Q: The target is a HEPN domain-containing protein from Thermocladium: MVRCELEYVNAVRSKIGFDVPPIEEEGTMDEENCFAYAGIYLLGDIYVVYMKDEERVCIEEASTIDEAREVAKRFVKSIC

The starting binder is a nanobody, numbered sequentially along its chain: EVQLVESGGGLVQAGGSLRLSCVASGIKYFRFEYAWYRQPPGNERDWVATIVGSSTAYADSVKGRFTVSRDNAKNTLYLQMNSLEPEDTATYYCWDYNRRIWGQGTLVTVSS

Predicted structure:
Amino acid sequence: MVRCELEYVNAVRSKIGFDVPPIEEEGTMDEENCFAYAGIYLLGDIYVVYMKDEERVCIEEASTIDEAREVAKRFVKSIC
Amino acid sequence: EVQLVESGGGLVQAGGSLRLSCVASGIKYFRFEYAWYRQPPGNERDWVATIVGSSTAYADSVKGRFTVSRDNAKNTLYLQMNSLEPEDTATYYCWDYNRRIWGQGTLVTVSS
Repeated sequence: MVRCELEYVNAVRSKIGFDVPPIEEEGTMDEENCFAYAGIYLLGDIYVVYMKDEERVCIEEASTIDEAREVAKRFVKSIC
Repeated sequence: EVQLVESGGGLVQAGGSLRLSCVASGIKYFRFEYAWYRQPPGNERDWVATIVGSSTAYADSVKGRFTVSRDNAKNTLYLQMNSLEPEDTATYYCWDYNRRIWGQGTLVTVSS
């Protein structure tokens, strides 16, 4: 379930903390032609997959780290 | 090396306006997600506004008074602050979510 409403995204980000690094992240190396980024965060008992491109930021929740990894990889591949 | 430098802070009377700038240097493209945060004296940093693409979002306390914008050609992020109140007194910081860097901050003092 992907949520891309910026106010919702920022509410979740506030609960995680602005300075907390992701536990895993994925992105492209080619900033000139393509930008896609996914970061995985732990919030309580769930994983939050934080995904962005040049135009938007989206969040998807996952129950397991393997599910979160699949979400992250699929997003980056779909853009780049 | 990437740096963010805020400017435009100062002392202003309640009801007044200020425009803050945040210039990013050492980057090739200014297309990442950016935000303004503020830290009132003796308090933690609070989120103010975020911009990504054409989308913006604001904290409830500043909606209708503050506007975040950017000029990609100048690698500059702006915060227009209108109808300022004493509780807006804080050091204002810009934040680059992708690179996880803060600017050094610019102090805004709103007197009654």

A: All structures and binding outcomes here come from computation, not from measurement.

Q: What happens with R31K+G53K+A57R+Y58F, across the binder's CDR1 and CDR2?

A: Predicted binding is much weaker than for the starting design, and no reliable complex emerges. Originally, binder R31 forms a salt bridge with target E54, and binder A57 rests against L6 and E7 on a target helix. Long side chains replacing glycine and alanine may crowd the interface, but no single mutation can be blamed.

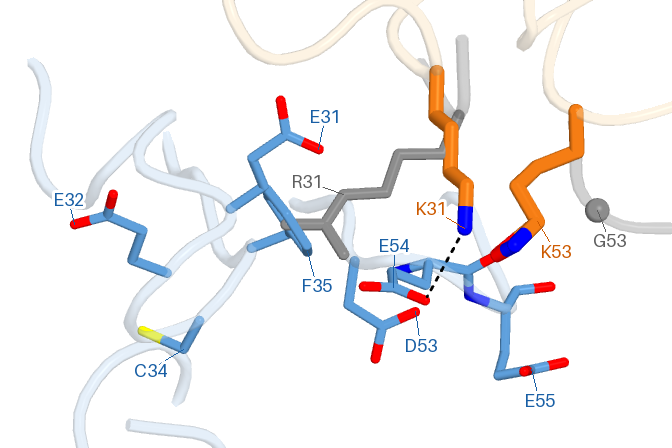
R31K and G53K near target E31, F35, E54 and E55, with old side chains gray, new ones orange and target residues blue. Throughout, dashed lines are the polar contacts of just the one model drawn; the discussion ignores those that don't recur across predictions.

Q: And F32G alone, in CDR1 of the starting design?

A: Predicted binding is stronger, making this the best design so far. Binder F32 lay against target E31 and F35, whereas glycine only grazes target F35 and D53. Binder Y29 gains contact with target D30, while binder K28 loses its salt bridge to target E32. Removing the ring may let the loop settle more comfortably, though the contacts alone don't explain the gain.

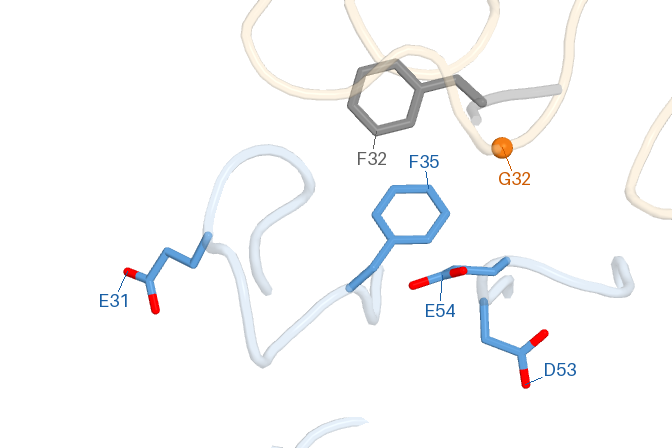
F32G beside target E31, F35, D53 and E54.

Q: Keeping G32, what does K28R+G53P+S54T+Y97F do?

A: It weakens predicted binding. In CDR2, the new P53 and T54 both engage target E55. In CDR3, F97 still lies against target R13 but lacks the hydroxyl that hydrogen-bonded to it. Binder Y29 also shifts from target D30 and E32 to F35 and E54. The losses may outweigh the new contacts.

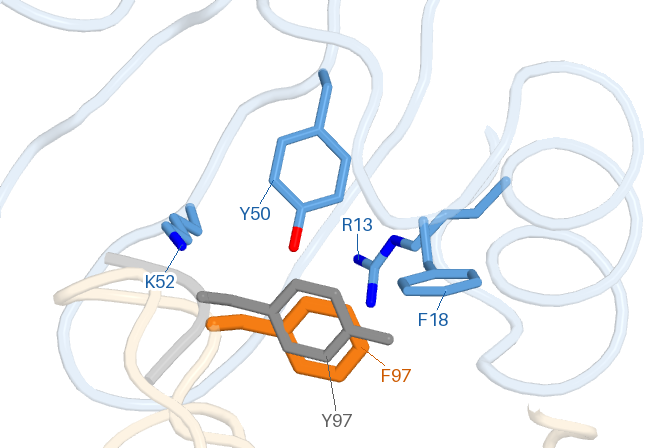
Y97F among target R13, F18, Y50 and K52.

Q: How does R31N+E33L+T50I+V52Y fare on the F32G design?

A: Predicted binding becomes much stronger, and all four mutations join the best design so far. In CDR1, N31 gives up arginine's salt bridge to target E54 but hydrogen-bonds to target E31 and the backbone of M29. Binder L33 trades glutamate's salt bridges with target R13 and K52 for nonpolar contact with target Y50.

In CDR2, I50 sits against target L6 and N10, which threonine hardly reached. Binder Y52 keeps valine's contacts with target L6, R56 and V57, adds K52 and E55, and hydrogen-bonds to the backbone of D53. A closer fit plausibly repays the lost charge pairs, although this variant cannot divide the credit.

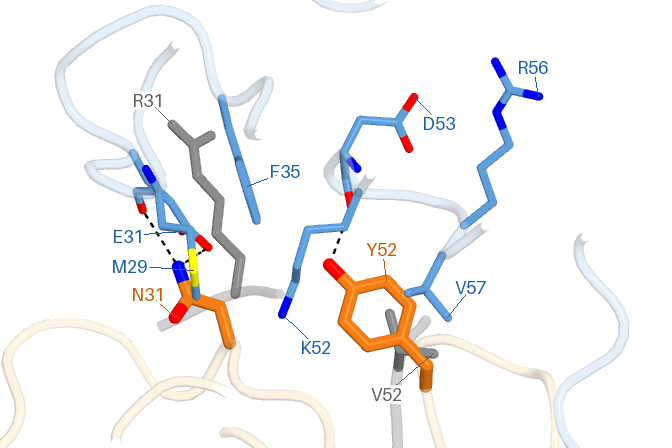
V52Y and R31N with target M29, E31, F35, K52, D53 and V57.

Q: From that design, what about Y29R in CDR1?

A: The result is much weaker predicted binding. Binder Y29 lay against target D30 and E31, hydrogen-bonding to D30 and the backbone of E32. Arginine only skims this loop, and binder K28 and N31 lose their links to target E32 and E31. Although the loop is acidic, a positive charge seems a poor substitute for tyrosine's fit.

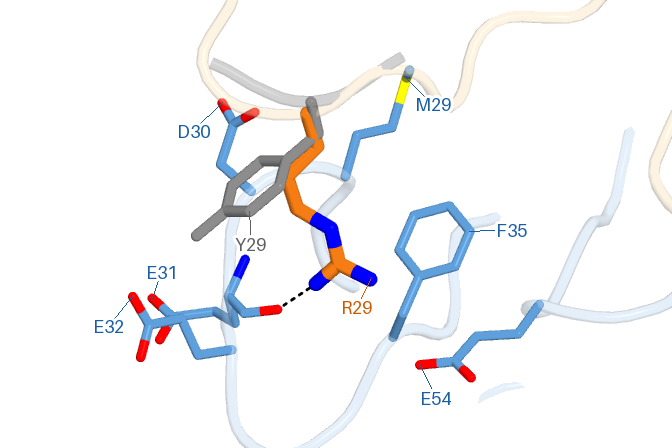
Y29R beside target M29, D30, E31 and E32.

Q: And within the combination Y29R+N31D+G32T+T56D?

A: Again, binding is predicted to be much weaker. Binder R29 reaches target F35 but loses tyrosine's hydrogen bonds. Binder D31 loses those of asparagine, perhaps because it cannot donate them and brings negative charge toward an acidic loop. Binder T32 and T56's replacement, D56, make only marginal contact.

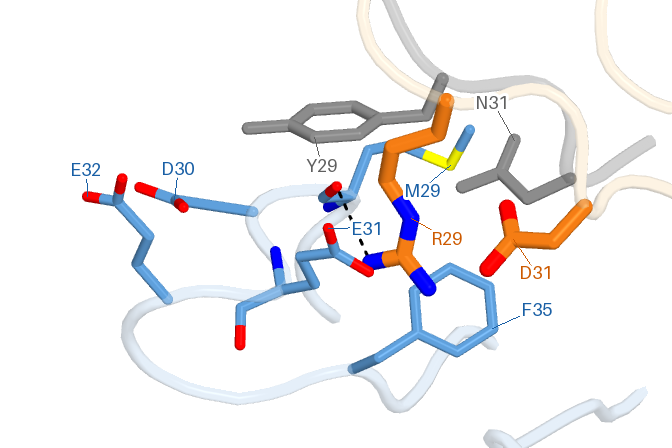
Y29R and N31D near target D30, E31, E32 and F35.

Q: What does Y52E do in CDR2?

A: It makes predicted binding much weaker, leaving no dependable placement of the binder. Glutamate lacks the broad ring that lay against target L6 and the stretch from K52 to V57. It may also be repelled by target D53 and E55.

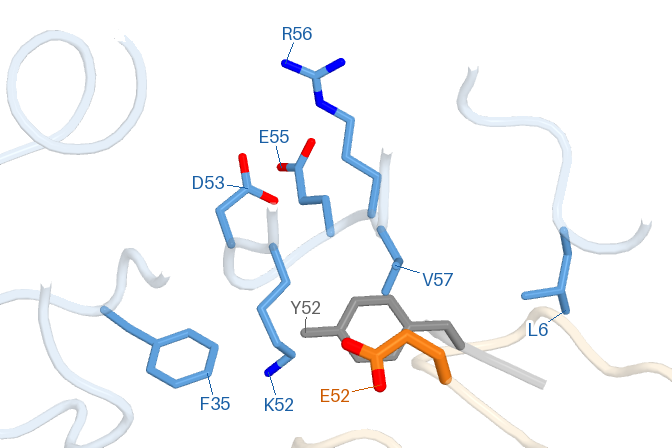
Y52E with target L6, K52, D53, E55 and V57.

Q: What about Y52V, restoring the starting residue?

A: Predicted binding is far weaker here too, with no trustworthy complex. Valine is hydrophobic but has neither tyrosine's reach nor its hydroxyl. This reversal shows that the best design so far depends on Y52. Earlier designs did dock with valine, so its effect apparently varies with the surrounding residues.

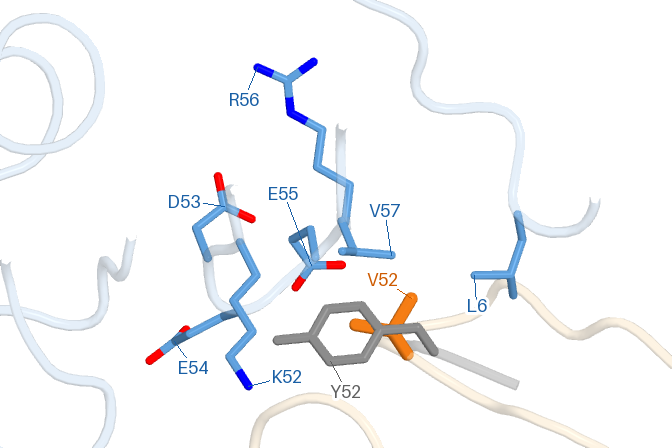
Y52V with target L6, D53, R56 and V57.

Q: Turning to CDR3, how does Y97D compare?

A: It gives much weaker predicted binding. In the best design so far, binder Y97 lies against target R13 and F18 and hydrogen-bonds to N10. Aspartate instead engages target Y50 and forms a salt bridge with K52, while binder K28 and Y29 lose contacts with the acidic loop. The new charge pair apparently cannot make up for the lost aromatic contacts.

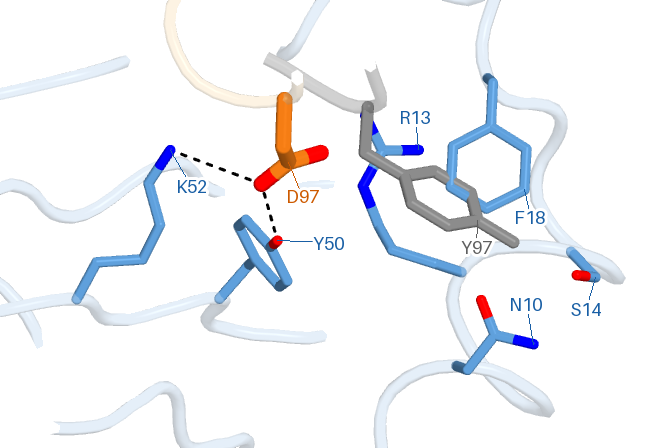
Y97D among target N10, R13, F18, Y50 and K52.

Q: And N98F, next door?

A: Much weaker binding is predicted. Binder N98 hydrogen-bonds to target Y50 and K52 and also touches M29. Phenylalanine contacts target M29, Y37 and K52, but its side chain can make neither hydrogen bond, which suggests that this site prefers a polar partner.

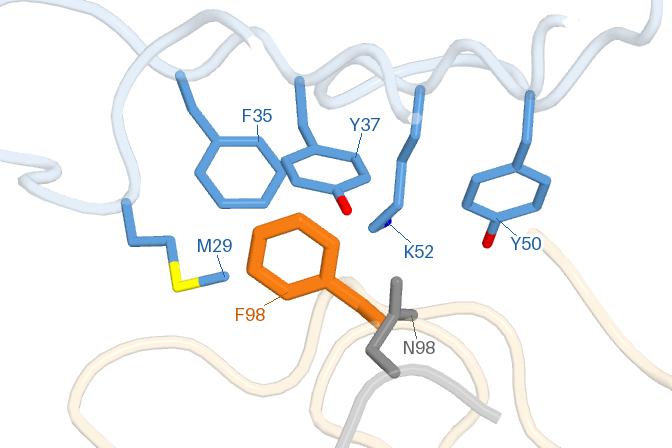
N98F beside target M29, Y37, Y50 and K52.

Q: Back in CDR2, what comes of Y52R?

A: Predicted binding weakens greatly, and the binder has no convincing docked position. Acidic, small hydrophobic and basic replacements have now all fared badly, pointing to a need for tyrosine's shape and hydrogen bonding more than for any charge.

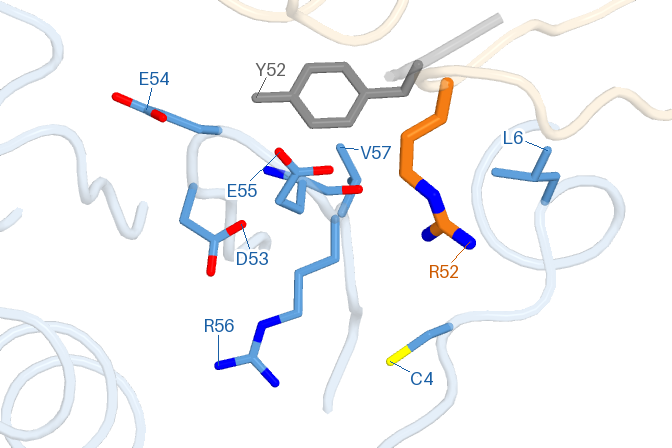
Y52R near target L6, D53, E54, E55 and R56.

Q: What does N98D do in CDR3?

A: It strengthens predicted binding and is carried into the best design so far. Aspartate is about the size of asparagine and keeps the contacts with target M29, Y50 and K52, including the hydrogen bond to Y50. The link to target K52 becomes a salt bridge. That probably outweighs losses elsewhere, which include the salt bridge from binder K63 to target E7.

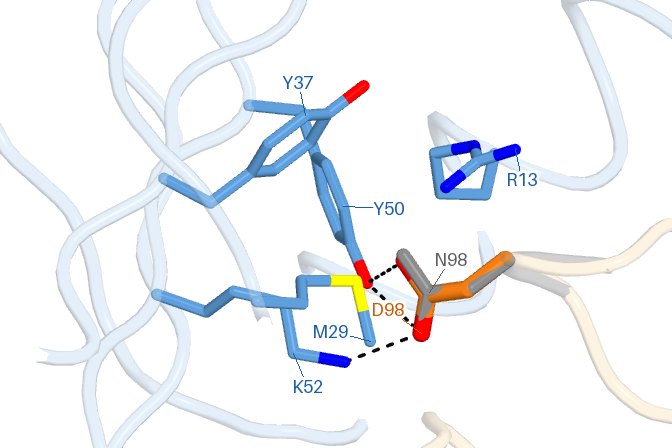
N98D with target R13, M29, Y50 and K52.

Q: With D98 in place, how about N31L+S55G+Y97N+R100S?

A: Predicted binding is much weaker, and there is no reliable structure to inspect. The mutations remove binder N31's hydrogen-bonding amide, Y97's ring, the S55 side chain beside target L6, and the R100 side chain that lay against target D19 and P21. Any of these losses could contribute.

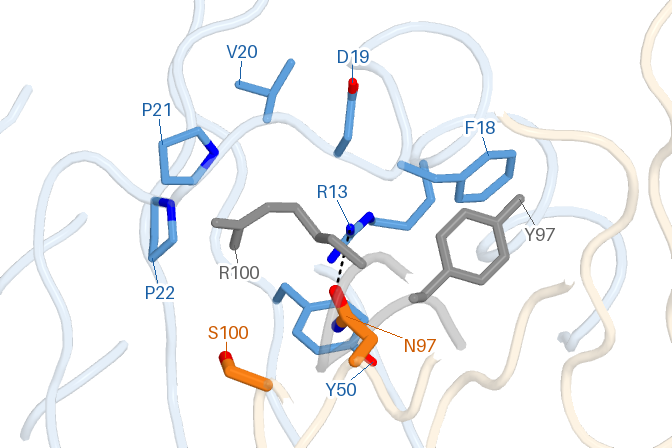
Y97N and R100S near target R13, F18, D19 and P21.

Q: And S55K alone, in CDR2?

A: Predicted binding is essentially unchanged, so serine stays. Either side chain touches target L6, and lysine gains no salt bridge. The position seems to have room for a longer residue without benefiting from it.

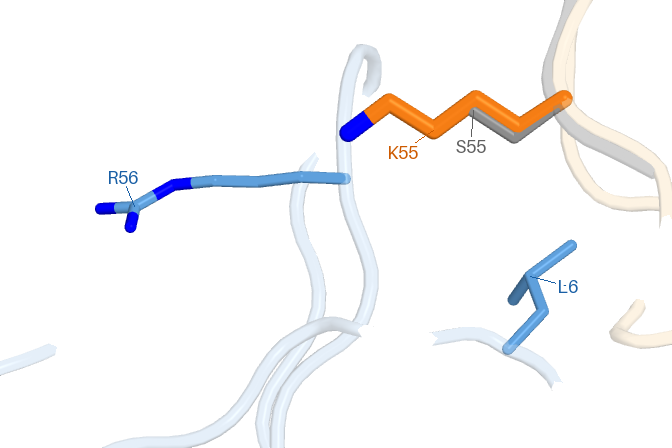
S55K beside target L6 and R56.

Q: What follows from Y29H+L33F+D98E+R99T, in CDR1 and CDR3?

A: This variant has much weaker predicted binding. Binder H29 keeps contact with target E31 but loses D30, and binder K28 and N31 lose bonds to the same loop. The larger F33 reaches target L6, V9 and N10, while binder framework residue W47 loses contact with N10. Binder E98 retains the bonds to target Y50 and K52, and binder position 99 had little contact to lose. The CDR1 mutations are plausible causes, but neither is isolated.

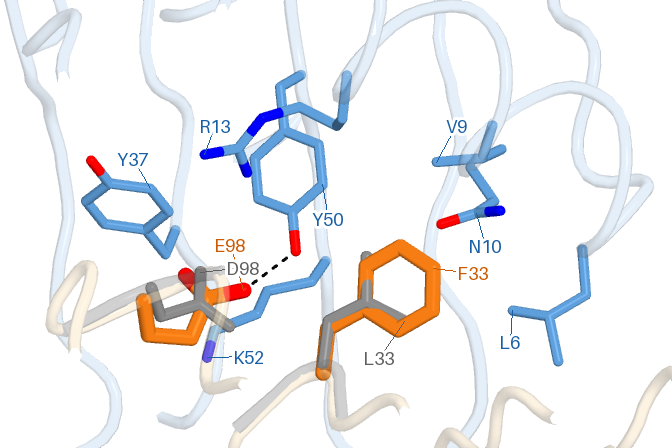
D98E and L33F with target L6, V9, N10, Y50 and K52.

Q: How does N31Q fare in CDR1?

A: Predicted binding is weaker. Glutamine still touches target F35 but loses asparagine's hydrogen bonds to target M29, E31 and K52. The salt bridge from binder K28 to target E32 also disappears. The amide group is the same, so the extra carbon probably puts it out of register.

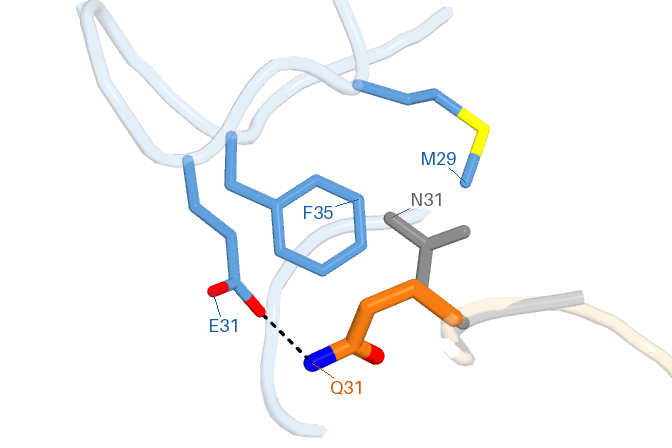
N31Q beside target M29, E31 and F35.

Q: Which design is best overall?

A: It carries R31N+F32G+E33L+T50I+V52Y+N98D, with a confidently modelled interface and much stronger predicted binding than the start.

Its sequence is: EVQLVESGGGLVQAGGSLRLSCVASGIKYFNGLYAWYRQPPGNERDWVAIIYGSSTAYADSVKGRFTVSRDNAKNTLYLQMNSLEPEDTATYYCWDYDRRIWGQGTLVTVSS

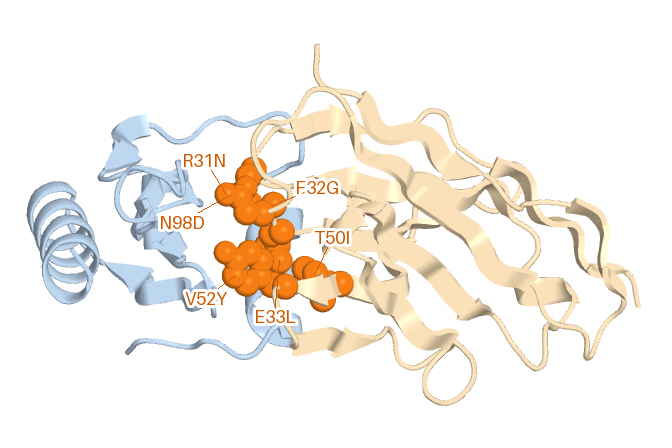
The whole final complex, with the target pale blue, the binder pale orange and side chains that differ from the start as orange spheres.

Q: What does this target want from a binder?

A: The predictions favor a tyrosine in each binding loop: Y29 against target D30 and E31, Y52 between target L6 and the K52 to V57 stretch, and Y97 on target R13 and F18. They also favor short polar side chains at two binder positions, with N31 hydrogen-bonding to the acidic loop and D98 pairing with target Y50 and K52.

Glycine is preferred to phenylalanine at binder position 32. Hydrophobic L33 and I50 belong to the best design, though their separate contributions are unknown. Binder Y37, W95 and W102 add aromatic contacts around target F18 but are never varied, and binder position 55 tolerates lysine.

The predictions argue against swapping any of the three tyrosines for a charged residue, shrinking Y52 to valine, lengthening N31 or putting a nonpolar ring at binder position 98. Added charge is favored where it preserves an existing fit, as D98 does.